# Reading an antibody interface, swap by swap

The target is a bacterial DUF4440 domain-containing protein.

Target sequence (residues written without a prefix): MVHLLKPLPALTALLLITAMAGGAPAQERRDIPALTVHGEPAQAGDAAGIADFIDDYRAAWGMQDTETLMALHTADTEWINAYARIFQGREPLGEFLETRLFPGFDASVSQGEADNMTVISTRHIGNDGAVVHLYTDSDRGAAANPGEPLRRVHFHLVLERAGAGWQIAHTVIMDART

Starting antibody Fv (heavy chain H: and light chain L:, each numbered sequentially): VH: QVQLKESGPGLVAPSQSLSITCTVSGFSKVWVIYNWVRQPPGKGLEWLGMILSSGSTDYNSALKSRLSISKDNSKSQVFLKMNSLHTDDTARYYCARTKPRALDYWGQGTTLTVSS VL: DIQMTQSPASLSASVGETVTITCRASGNVKGILAWYQQKQGKSPQLLVYYASRLADGVPSRFSGSGSGTQYSLKINSLQPEDFGSYYCQHALDAPYTFGGGTKLEIK

The two are predicted to dock like this:
């Protein structure tokens, strides 16, 4: 059940209207730390399966492929973005992505975000859970810090086992402020 | 092996209502958008509307007062209803599935003739 | 609503020629534009989506380009099977309007 009662208009994802004074561009990307793995995989092949899942997620994001993205989520998934907008359930999330978020910017922006998606860490939790921390950057909206040309974004994807594969139970998206 | 097949009444008198069914097979994706498109004889394509996986709908602005799109997931069927038919509603009616931002699978279409 | 103006409305060309069909949107469609081919008596088939990406199975002699409000479909080295009608469509916001079509006739 959607506890937000209704999807909100997609343009809210584009309301990063912080007018930042345009200085000379800073370095386009921060140094990204080496991958950290926490805990132990519960089964042989879990680490590779999660990596494959992230490749599928990255490709679907870059294509603005809402159908494939929704297949990667659980039916009762929860999604929260950098503005604390919350979607409960795959159906209202898909509607938001297809009708509001993705139409709000050029397809090349989503492809750039996908190309820049980098796994920072993977944490294995129990037998059937994992958290993947992704970083990306893009020219979608203003950067949070003056002098930076790109908006820097972190994702936490909480994965649960679904048969031989994985699905996203929960997504948290945050803007980097430092 | 995705297939979409439209079925409808063929011939309808003016002022009556149209009901067309799109039956979908060979398809198991969990989140799908369906569209309706029509083509009058010798003319171009006209988008009529869509239904999202959630059941939410959007319609052609000029026609939306007469259109209704619905679906029955248990039967893998999508429905188009159009009220108050005129002779210029004569067209071939297609259902189509959305690929990201495009229509990648089309049914063969079904012809509606509105004749007084 | 965004309207799509397609030109030319009809075009005659010989096998082996290169043709270009254009599509203008009344507002910025942000590259979210598709091209379809429709042979007489058949359903439309997707050729290009996202302005420049070929659908699976589409020959490489087809290419799409453009941005903002101006888009083109180019067909290199026309083949007999390429005749028919071509339509553009934006899919930025509903309604997802089509262009008026271009009828391509092979001499």
């Amino acid at each position: 059940m959607v506890h937000l009662l209704k999807p909100l208009p997609a343009l809210t994802a584009l309301l990063l209207i912080t007018a930042m004074a345009g200085g000379a561009p800073a370095q386009e990307r921060r140094d990204i730390p080496a991958l950290t793995v926490h805990g132990e995989p519960a089964q042989a092949g879990d680490a590779a399966g999660i990596a494959d899942f992230i490749d599928d997620y990255r490709a679907a994001w870059g294509m603005q492929d809402t159908e494939t993205l929704m297949a990667l989520h659980t039916a009762d998934t929860e999604w929260i973005n950098a503005y604390a907008r919350i979607f409960q359930g795959r159906e209202p999330l898909g509607e938001f992505l297809e009708t509001r978020l993705f139409p709000g910017f050029d397809a090349s922006v989503s492809q750039g975000e996908a190309d820049n998606m980098t796994v920072i860490s993977t944490r294995h939790i129990g037998n059937d859970g994992a958290v993947v921390h992704l970083y990306t950057d893009s020219d979608r909206g203003a950067a949070a810090n003056p002098g930076e040309p790109l908006r820097r974004v972190h994702f936490h994807l909480v994965l649960e086992r679904a048969g031989a594969g994985w699905q996203i139970a929960h997504t948290v998206i945050m803007d980097a402020r430092t | 092996q995705v297939q979409l097949k439209e079925s409808g009444p063929g011939l309808v008198a003016p002022s009556q209502s149209l009901s067309i069914t799109c039956t979908v097979s060979g398809f198991s994706k969990v989140w799908v958008i369906y569209n309706w498109v029509r083509q009058p004889p010798g003319k171009g394509l006209e988008w009529l509307g869509m239904i999202l996986s959630s059941g939410s709908t959007d319609y052609n602005s000029a026609l939306k007062s007469r259109l209704s799109i619905s679906k029955d997931n248990s039967k893998s069927q999508v429905f188009l209803k159009m009220n108050s038919l005129h002779t210029d509603d004569t067209a071939r009616y297609y259902c189509a599935r959305t690929k990201p931002r495009a229509l990648d699978y089309w049914g063969q279409g079904t012809t509606l003739t509105v004749s007084s | 609503d965004i309207q799509m103006t397609q030109s030319p409305a009809s075009l005659s060309a010989s096998v082996g020629e290169t043709v270009t069909i254009t599509c203008r949107a009344s507002g910025n469609v942000k590259g979210i534009l598709a091209w379809y081919q429709q042979k007489q008596g058949k359903s439309p088939q997707l050729l290009v989506y996202y302005a420049s990406r070929l659908a699976d199975g589409v020959p490489s002699r087809f290419s799409g380009s453009g941005s903002g409000t101006q888009y083109s479909l180019k067909i290199n080295s026309l083949q007999p099977e390429d005749f028919g009608s071509y339509y553009c469509q934006h899919a930025l916001d509903a309604p997802y309007t089509f262009g008026g079509g271009t009828k391509l006739e092979i001499k």

All structures and binding effects here are computed, not measured, and may be mistaken.

## 1. What happens with I to R at position H:33 and S to N at position H:54?

This candidate is predicted to be severely damaging. In the starting design, H:I33 in CDR-H1 rests against the target's E98, while H:S54 in CDR-H2 hydrogen-bonds to E91 and E95. The altered antibody has no reliable placement on the target, so contacts cannot explain the loss. Neither swap is kept.

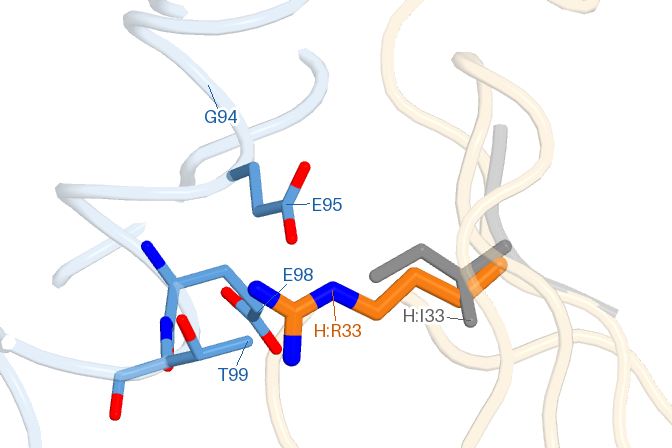
I to R at position H:33, overlaid on the earlier pose, with the old side chain gray, the new one orange and target residues G94, E95, E98 and T99 blue. Here and below, any dashes link polar atoms that lie close in one sampled model; the discussion ignores those that don't recur across predictions.

## 2. What about S to T at position H:54 and Y to V at position L:50?

The pair is expected to help, giving the best design so far. Threonine keeps a hydrogen bond to E95 and trades the backbone bond to E91 for packing against these glutamates, plausibly through its extra methyl group. In CDR-L2, the smaller valine gives up tyrosine's contacts with M63 and Q64 but still touches A107. Nearby, L:K30 gains a backbone hydrogen bond with A107. Either swap could be responsible.

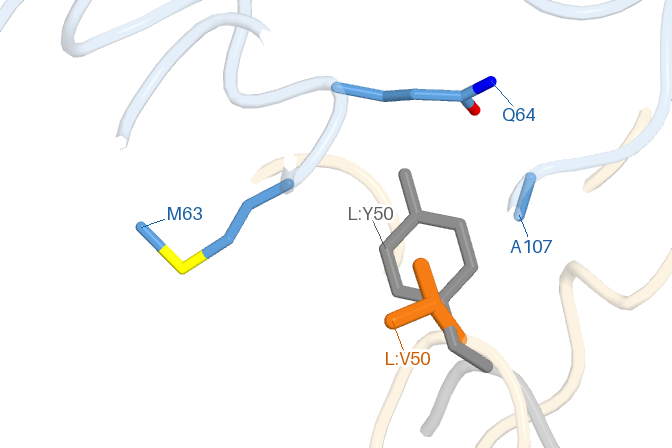
Y to V at position L:50, beside target M63, Q64 and A107.

## 3. How do V to M at position H:30 and K to N at position L:30 fare?

They are expected to hurt badly and are dropped. H:V30 lay against A71 and R90, while L:K30 in CDR-L1 ran along F105 and D106, hydrogen-bonding to the backbone of P103 and A107. Asparagine may lack lysine's reach, but no trustworthy complex emerges to check this.

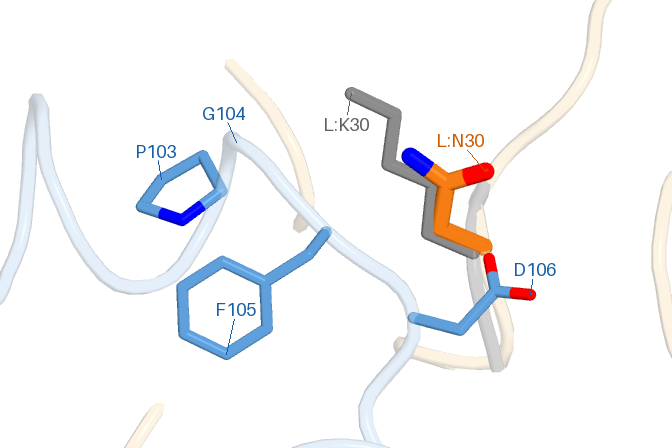
K to N at position L:30, overlaid on the earlier pose near target P103 through D106.

## 4. What follows from R to H at position H:101 and Y to W at position L:49?

The combination is predicted to be very damaging and is discarded. In CDR-H3, H:R101 formed a salt bridge with E98 and hydrogen-bonded to its backbone. Histidine, shorter and mostly neutral, bonds only to Q64. The framework tryptophan leans on M63, which tyrosine only grazed. Losing the E98 link seems the likelier cause.

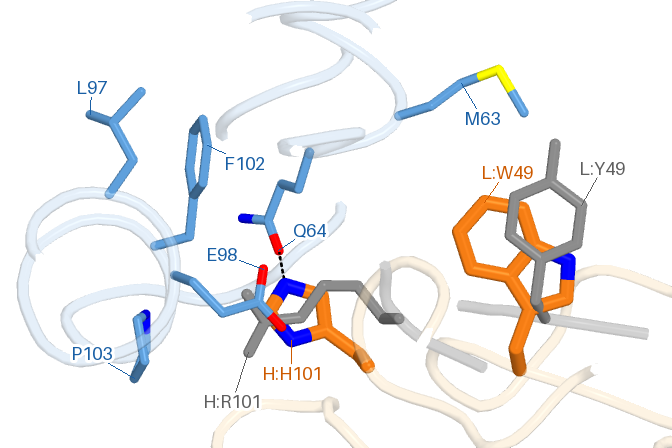
R to H at position H:101 and Y to W at position L:49, with target M63, Q64, E98 and P103.

## 5. What comes of K to Y at position H:29 and W to T at position H:31?

These CDR-H1 swaps are expected to hurt greatly, and neither stays. H:K29 had no lasting target contact, but H:W31 spread across T66, M70, E91, G94 and E98 and bonded to the E91 backbone. Threonine may be too small for that surface, although the new binding mode is unresolved.

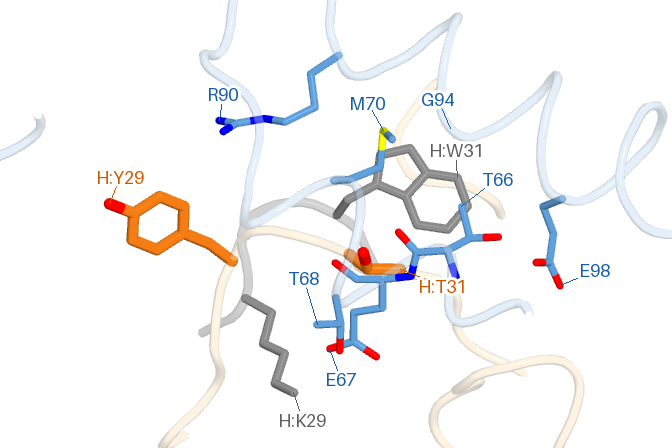
W to T at position H:31 and K to Y at position H:29, overlaid on the earlier pose near target T66, M70 and G94.

## 6. What do P to K at position H:100 and D to I at position L:93 do?

Together they are predicted to be advantageous, and both carry forward. Lysine keeps proline's contact with D65 and also reaches M63, while neighboring H:K99 gains a hydrogen bond to T68. In CDR-L3, isoleucine settles against P103, where aspartate had no steady partner. The added packing may matter, as may a more positive antibody facing an acidic surface.

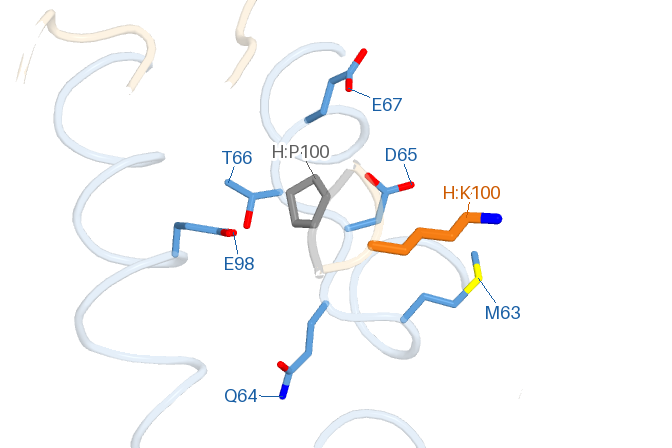
P to K at position H:100, with target M63, D65 and E67.

## 7. How about T to L at position H:98 and V to I at position L:50?

This candidate is expected to help and becomes the best design so far. Leucine in CDR-H3 only brushes E67 and E98, as threonine did, so its contacts reveal little. The longer isoleucine meets the hydrophobic M63 instead of A107, which L:I32 now covers. H:W31 trades E98 for R90, and H:R101 gains packing on E98 but loses a hydrogen bond to Q64. Fuller hydrophobic coverage is a plausible explanation, though neither swap is isolated.

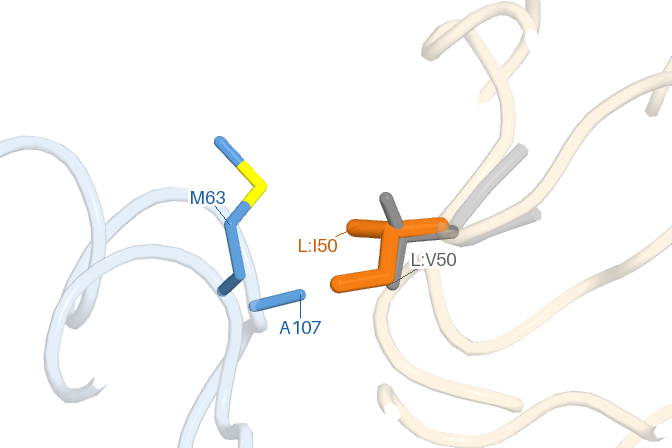
V to I at position L:50, with target M63 and A107.

## 8. What happens with L to W at position H:52 and G to V at position L:31?

Predicted to be highly damaging, this pair is set aside. H:L52 in CDR-H2 sat against E95, and L:G31 in CDR-L1 skimmed A107. Extra bulk could crowd either site, but without a dependable model of the complex this remains a guess.

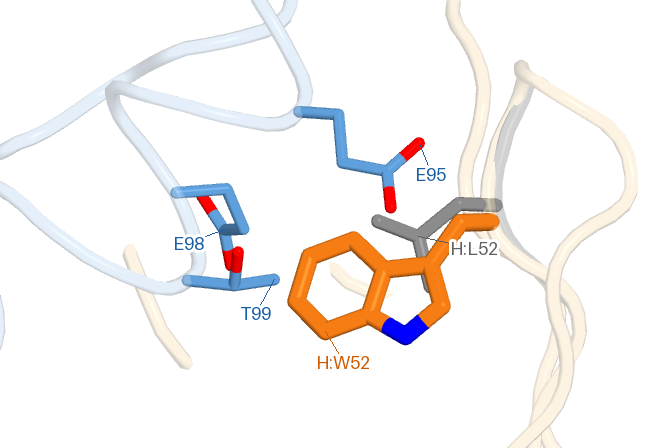
L to W at position H:52, overlaid on the earlier pose near target E95, E98 and T99.

## 9. Where do W to L at position H:31 and S to T at position H:56 lead?

The swaps are predicted to be tolerated, with no clear gain, so they are not adopted. Leucine keeps M70 and R90 and adds A71, giving up tryptophan's other contacts. Threonine in CDR-H2 preserves serine's hydrogen bond to E95 and adds packing there. That loop also gains packing on E91, P92 and T99, perhaps offsetting losses such as the H:S53 hydrogen bond to E91.

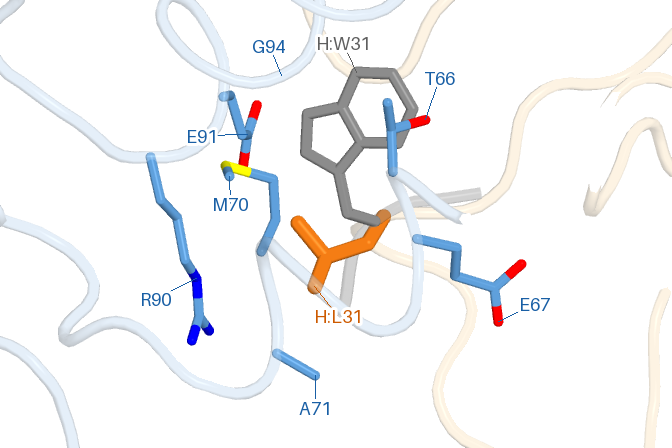
W to L at position H:31, with target M70, A71, R90 and E91.

## 10. What about W to Y at position H:31 and R to Y at position H:101?

The tyrosines are expected to hurt severely and are dropped. No credible bound structure shows what replaces the broad footprint of H:W31 or the link from H:R101 to E98. Tyrosine cannot reproduce that salt bridge, which makes H:101 a reasonable suspect without clearing H:31.

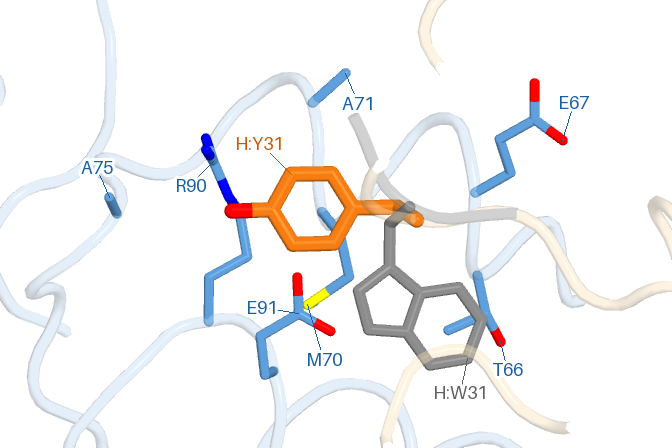
W to Y at position H:31, overlaid on the earlier pose near target M70, R90 and E91.

## 11. How do S to R at position H:53 and K to F at position L:30 fare?

This pairing is predicted to be strongly damaging and goes no further. H:S53 in CDR-H2 hydrogen-bonded to E91, and L:K30 to the P103 backbone. Arginine is much larger than serine, and phenylalanine's ring cannot donate a hydrogen bond. Either could matter, but the new contacts are too uncertain to read.

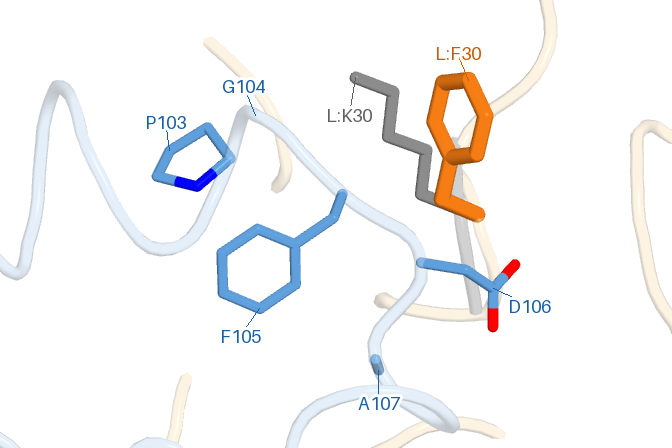
K to F at position L:30, overlaid on the earlier pose near target P103 through A107.

## 12. What comes of L to W at position H:52 and S to T at position H:56?

They are expected to hurt a great deal, leaving the best design so far unchanged. Tryptophan extends beyond leucine's E95 contact to E98 and T99, and threonine retains the E95 hydrogen bond. Elsewhere, H:W31 loses R90, L:I32 loses A107 and L:I93 loses P103. Since candidate 9 tolerated this threonine and candidate 8 shared this tryptophan, the bulky ring may be unsettling the wider interface.

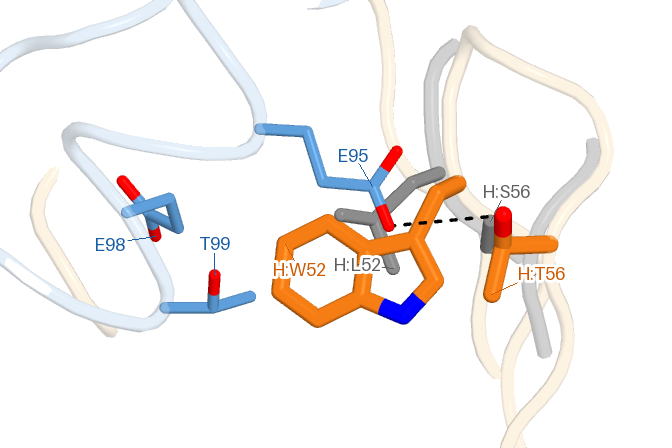
L to W at position H:52 and S to T at position H:56, with target E95, E98 and T99.

## 13. What do K to H at position H:100 and K to R at position L:30 do?

The candidate is predicted to be damaging and is not kept. Histidine still touches M63 and D65, though it largely lacks lysine's charge. Arginine retains the bonds to P103 and A107 and adds G104, but leaves D106, while L:I32 loses A107. These modest shifts do not clearly explain the decline.

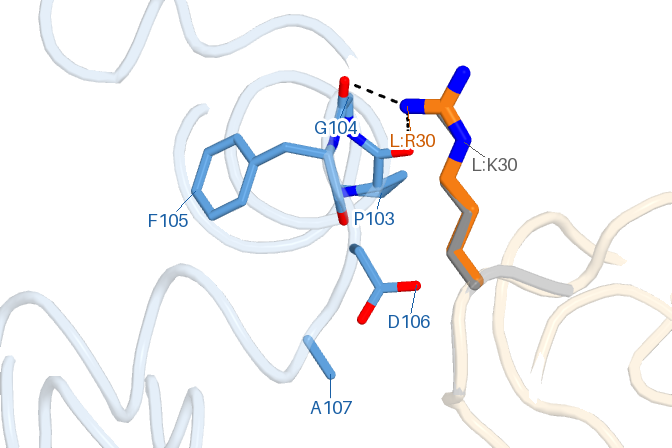
K to R at position L:30, beside target P103 through A107.

## 14. What follows from S to K at position H:56 and R to H at position H:101?

Expected to hurt sharply, both swaps are discarded. Lysine loses serine's hydrogen bond to E95 and finds no stable partner, despite its complementary charge. Histidine leaves E98 and contacts M63, Q64 and A107, with the antibody sitting differently on the target. Alongside candidates 4 and 10, this suggests that H:R101 anchors the pose.

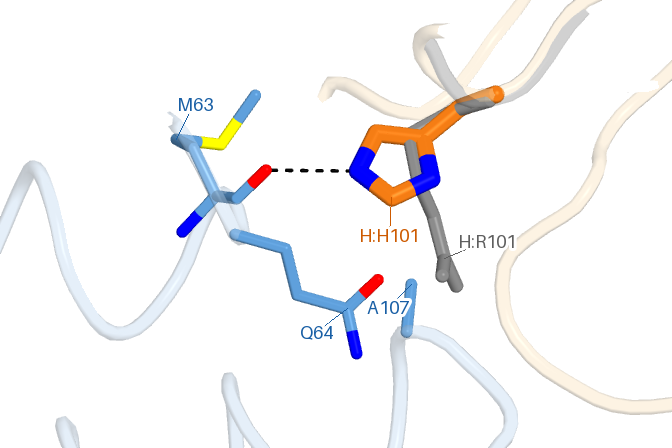
R to H at position H:101, with the old binder overlaid on the new pose near target M63, Q64 and A107.

## 15. How about S to K at position H:53 and K to V at position L:30?

The result is predicted to be very damaging, so neither is retained. H:K53 lies against E91 without serine's hydrogen bond. Valine keeps F105 and the backbone bond to A107 but loses P103 and D106. Packing by L:I32 on A107 and L:I93 on P103 also disappears. Lost hydrogen bonds and a looser light chain could both contribute.

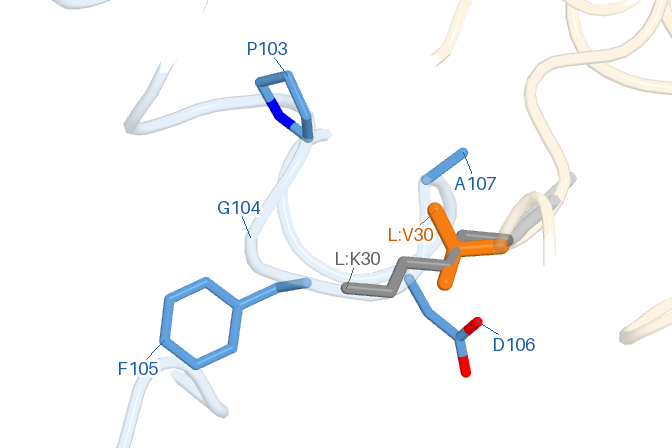
K to V at position L:30, beside target P103 through A107.

## 16. Where do I to R at position H:33 and G to R at position L:31 lead?

The arginines are expected to hurt and are left behind. H:R33 keeps isoleucine's packing on E98 and adds salt bridges to E67 and E98. Where glycine merely skimmed A107, L:R31 forms a salt bridge with D106 and a hydrogen bond to S108. However, H:R101 loses packing on E98, and L:I32 on A107. The new pairings may not repay those losses and the cost of stripping water from charged groups.

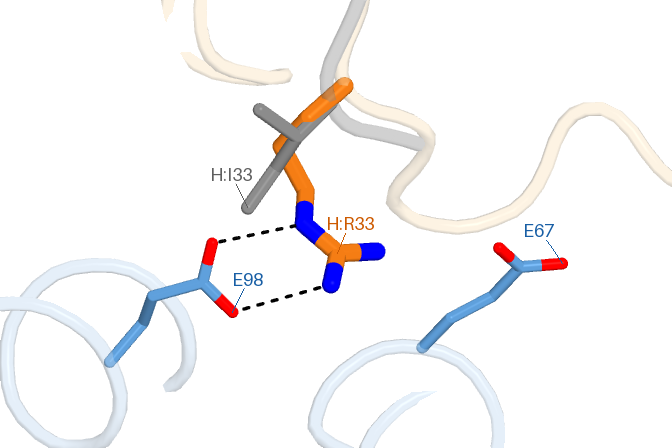
I to R at position H:33, with target E67 and E98.

## 17. What happens with S to D at position H:56 and K to R at position L:30?

This pair is predicted to be severely damaging and is dropped. H:S56 bonded to E95 and L:K30 to the P103 backbone, but their replacements cannot be placed reliably. The same arginine accompanied a smaller decline in candidate 13, so repulsion between aspartate and E95 may add to the harm.

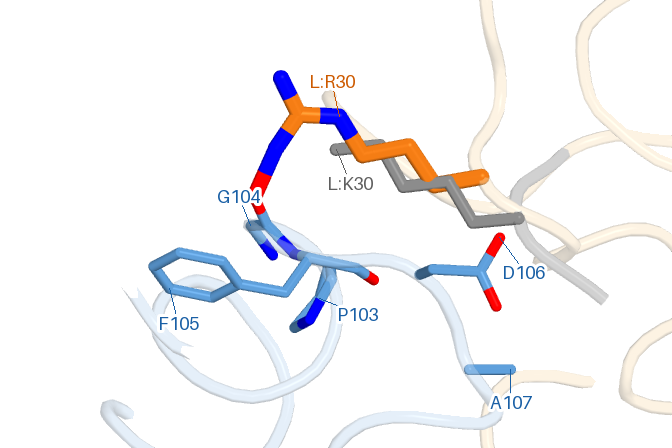
K to R at position L:30, overlaid on the earlier pose near target P103 through A107.

## What this target wants from a binder

Candidate 7 is the best overall, predicted to be far better than the start. It carries S to T at position H:54, T to L at position H:98, P to K at position H:100, Y to I at position L:50 and D to I at position L:93.

Final sequence: VH: QVQLKESGPGLVAPSQSLSITCTVSGFSKVWVIYNWVRQPPGKGLEWLGMILSTGSTDYNSALKSRLSISKDNSKSQVFLKMNSLHTDDTARYYCARLKKRALDYWGQGTTLTVSS VL: DIQMTQSPASLSASVGETVTITCRASGNVKGILAWYQQKQGKSPQLLVYIASRLADGVPSRFSGSGSGTQYSLKINSLQPEDFGSYYCQHALIAPYTFGGGTKLEIK

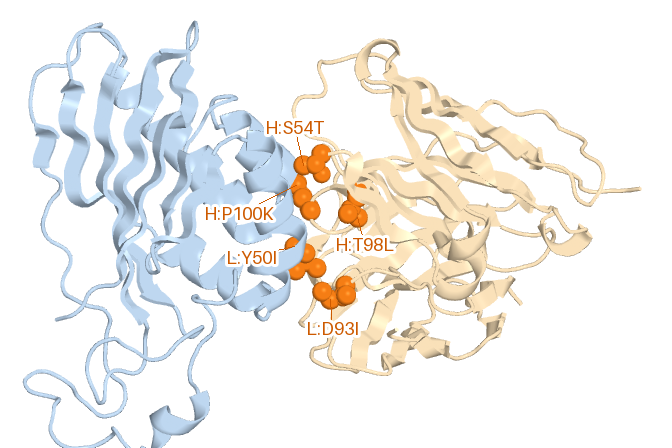
The whole final complex, with the target pale blue, the binder pale orange and side chains that differ from the start as orange spheres.

The predictions favor a positively charged CDR-H3 facing the target's acidic residues: H:R97 pairs with E67, H:K99 with D65 and H:R101 with E98, while H:K100 rests on M63 and D65. At E91 and E95, they instead favor small hydroxyl side chains (H:S53, H:T54 and H:S56), with medium-sized hydrophobic H:L52 on E95 and H:I33 on nearby E98. The surface around M70 and R90 suits tryptophan at H:31, with leucine tolerated in the one pairing tried.

On the light chain, the modelled preference is for lysine at L:30, following the stretch from P103 to A107, supported by aliphatic packing: L:I50 on M63, L:I32 on A107, and L:L92 and L:I93 on P103.

Because the swaps come in pairs, individual effects remain inferences. Still, the predictions argue against replacing H:R101 or L:K30, enlarging H:L52 or L:G31, and putting charged side chains at H:33, H:53 or H:56, even where an acidic target residue lies within reach.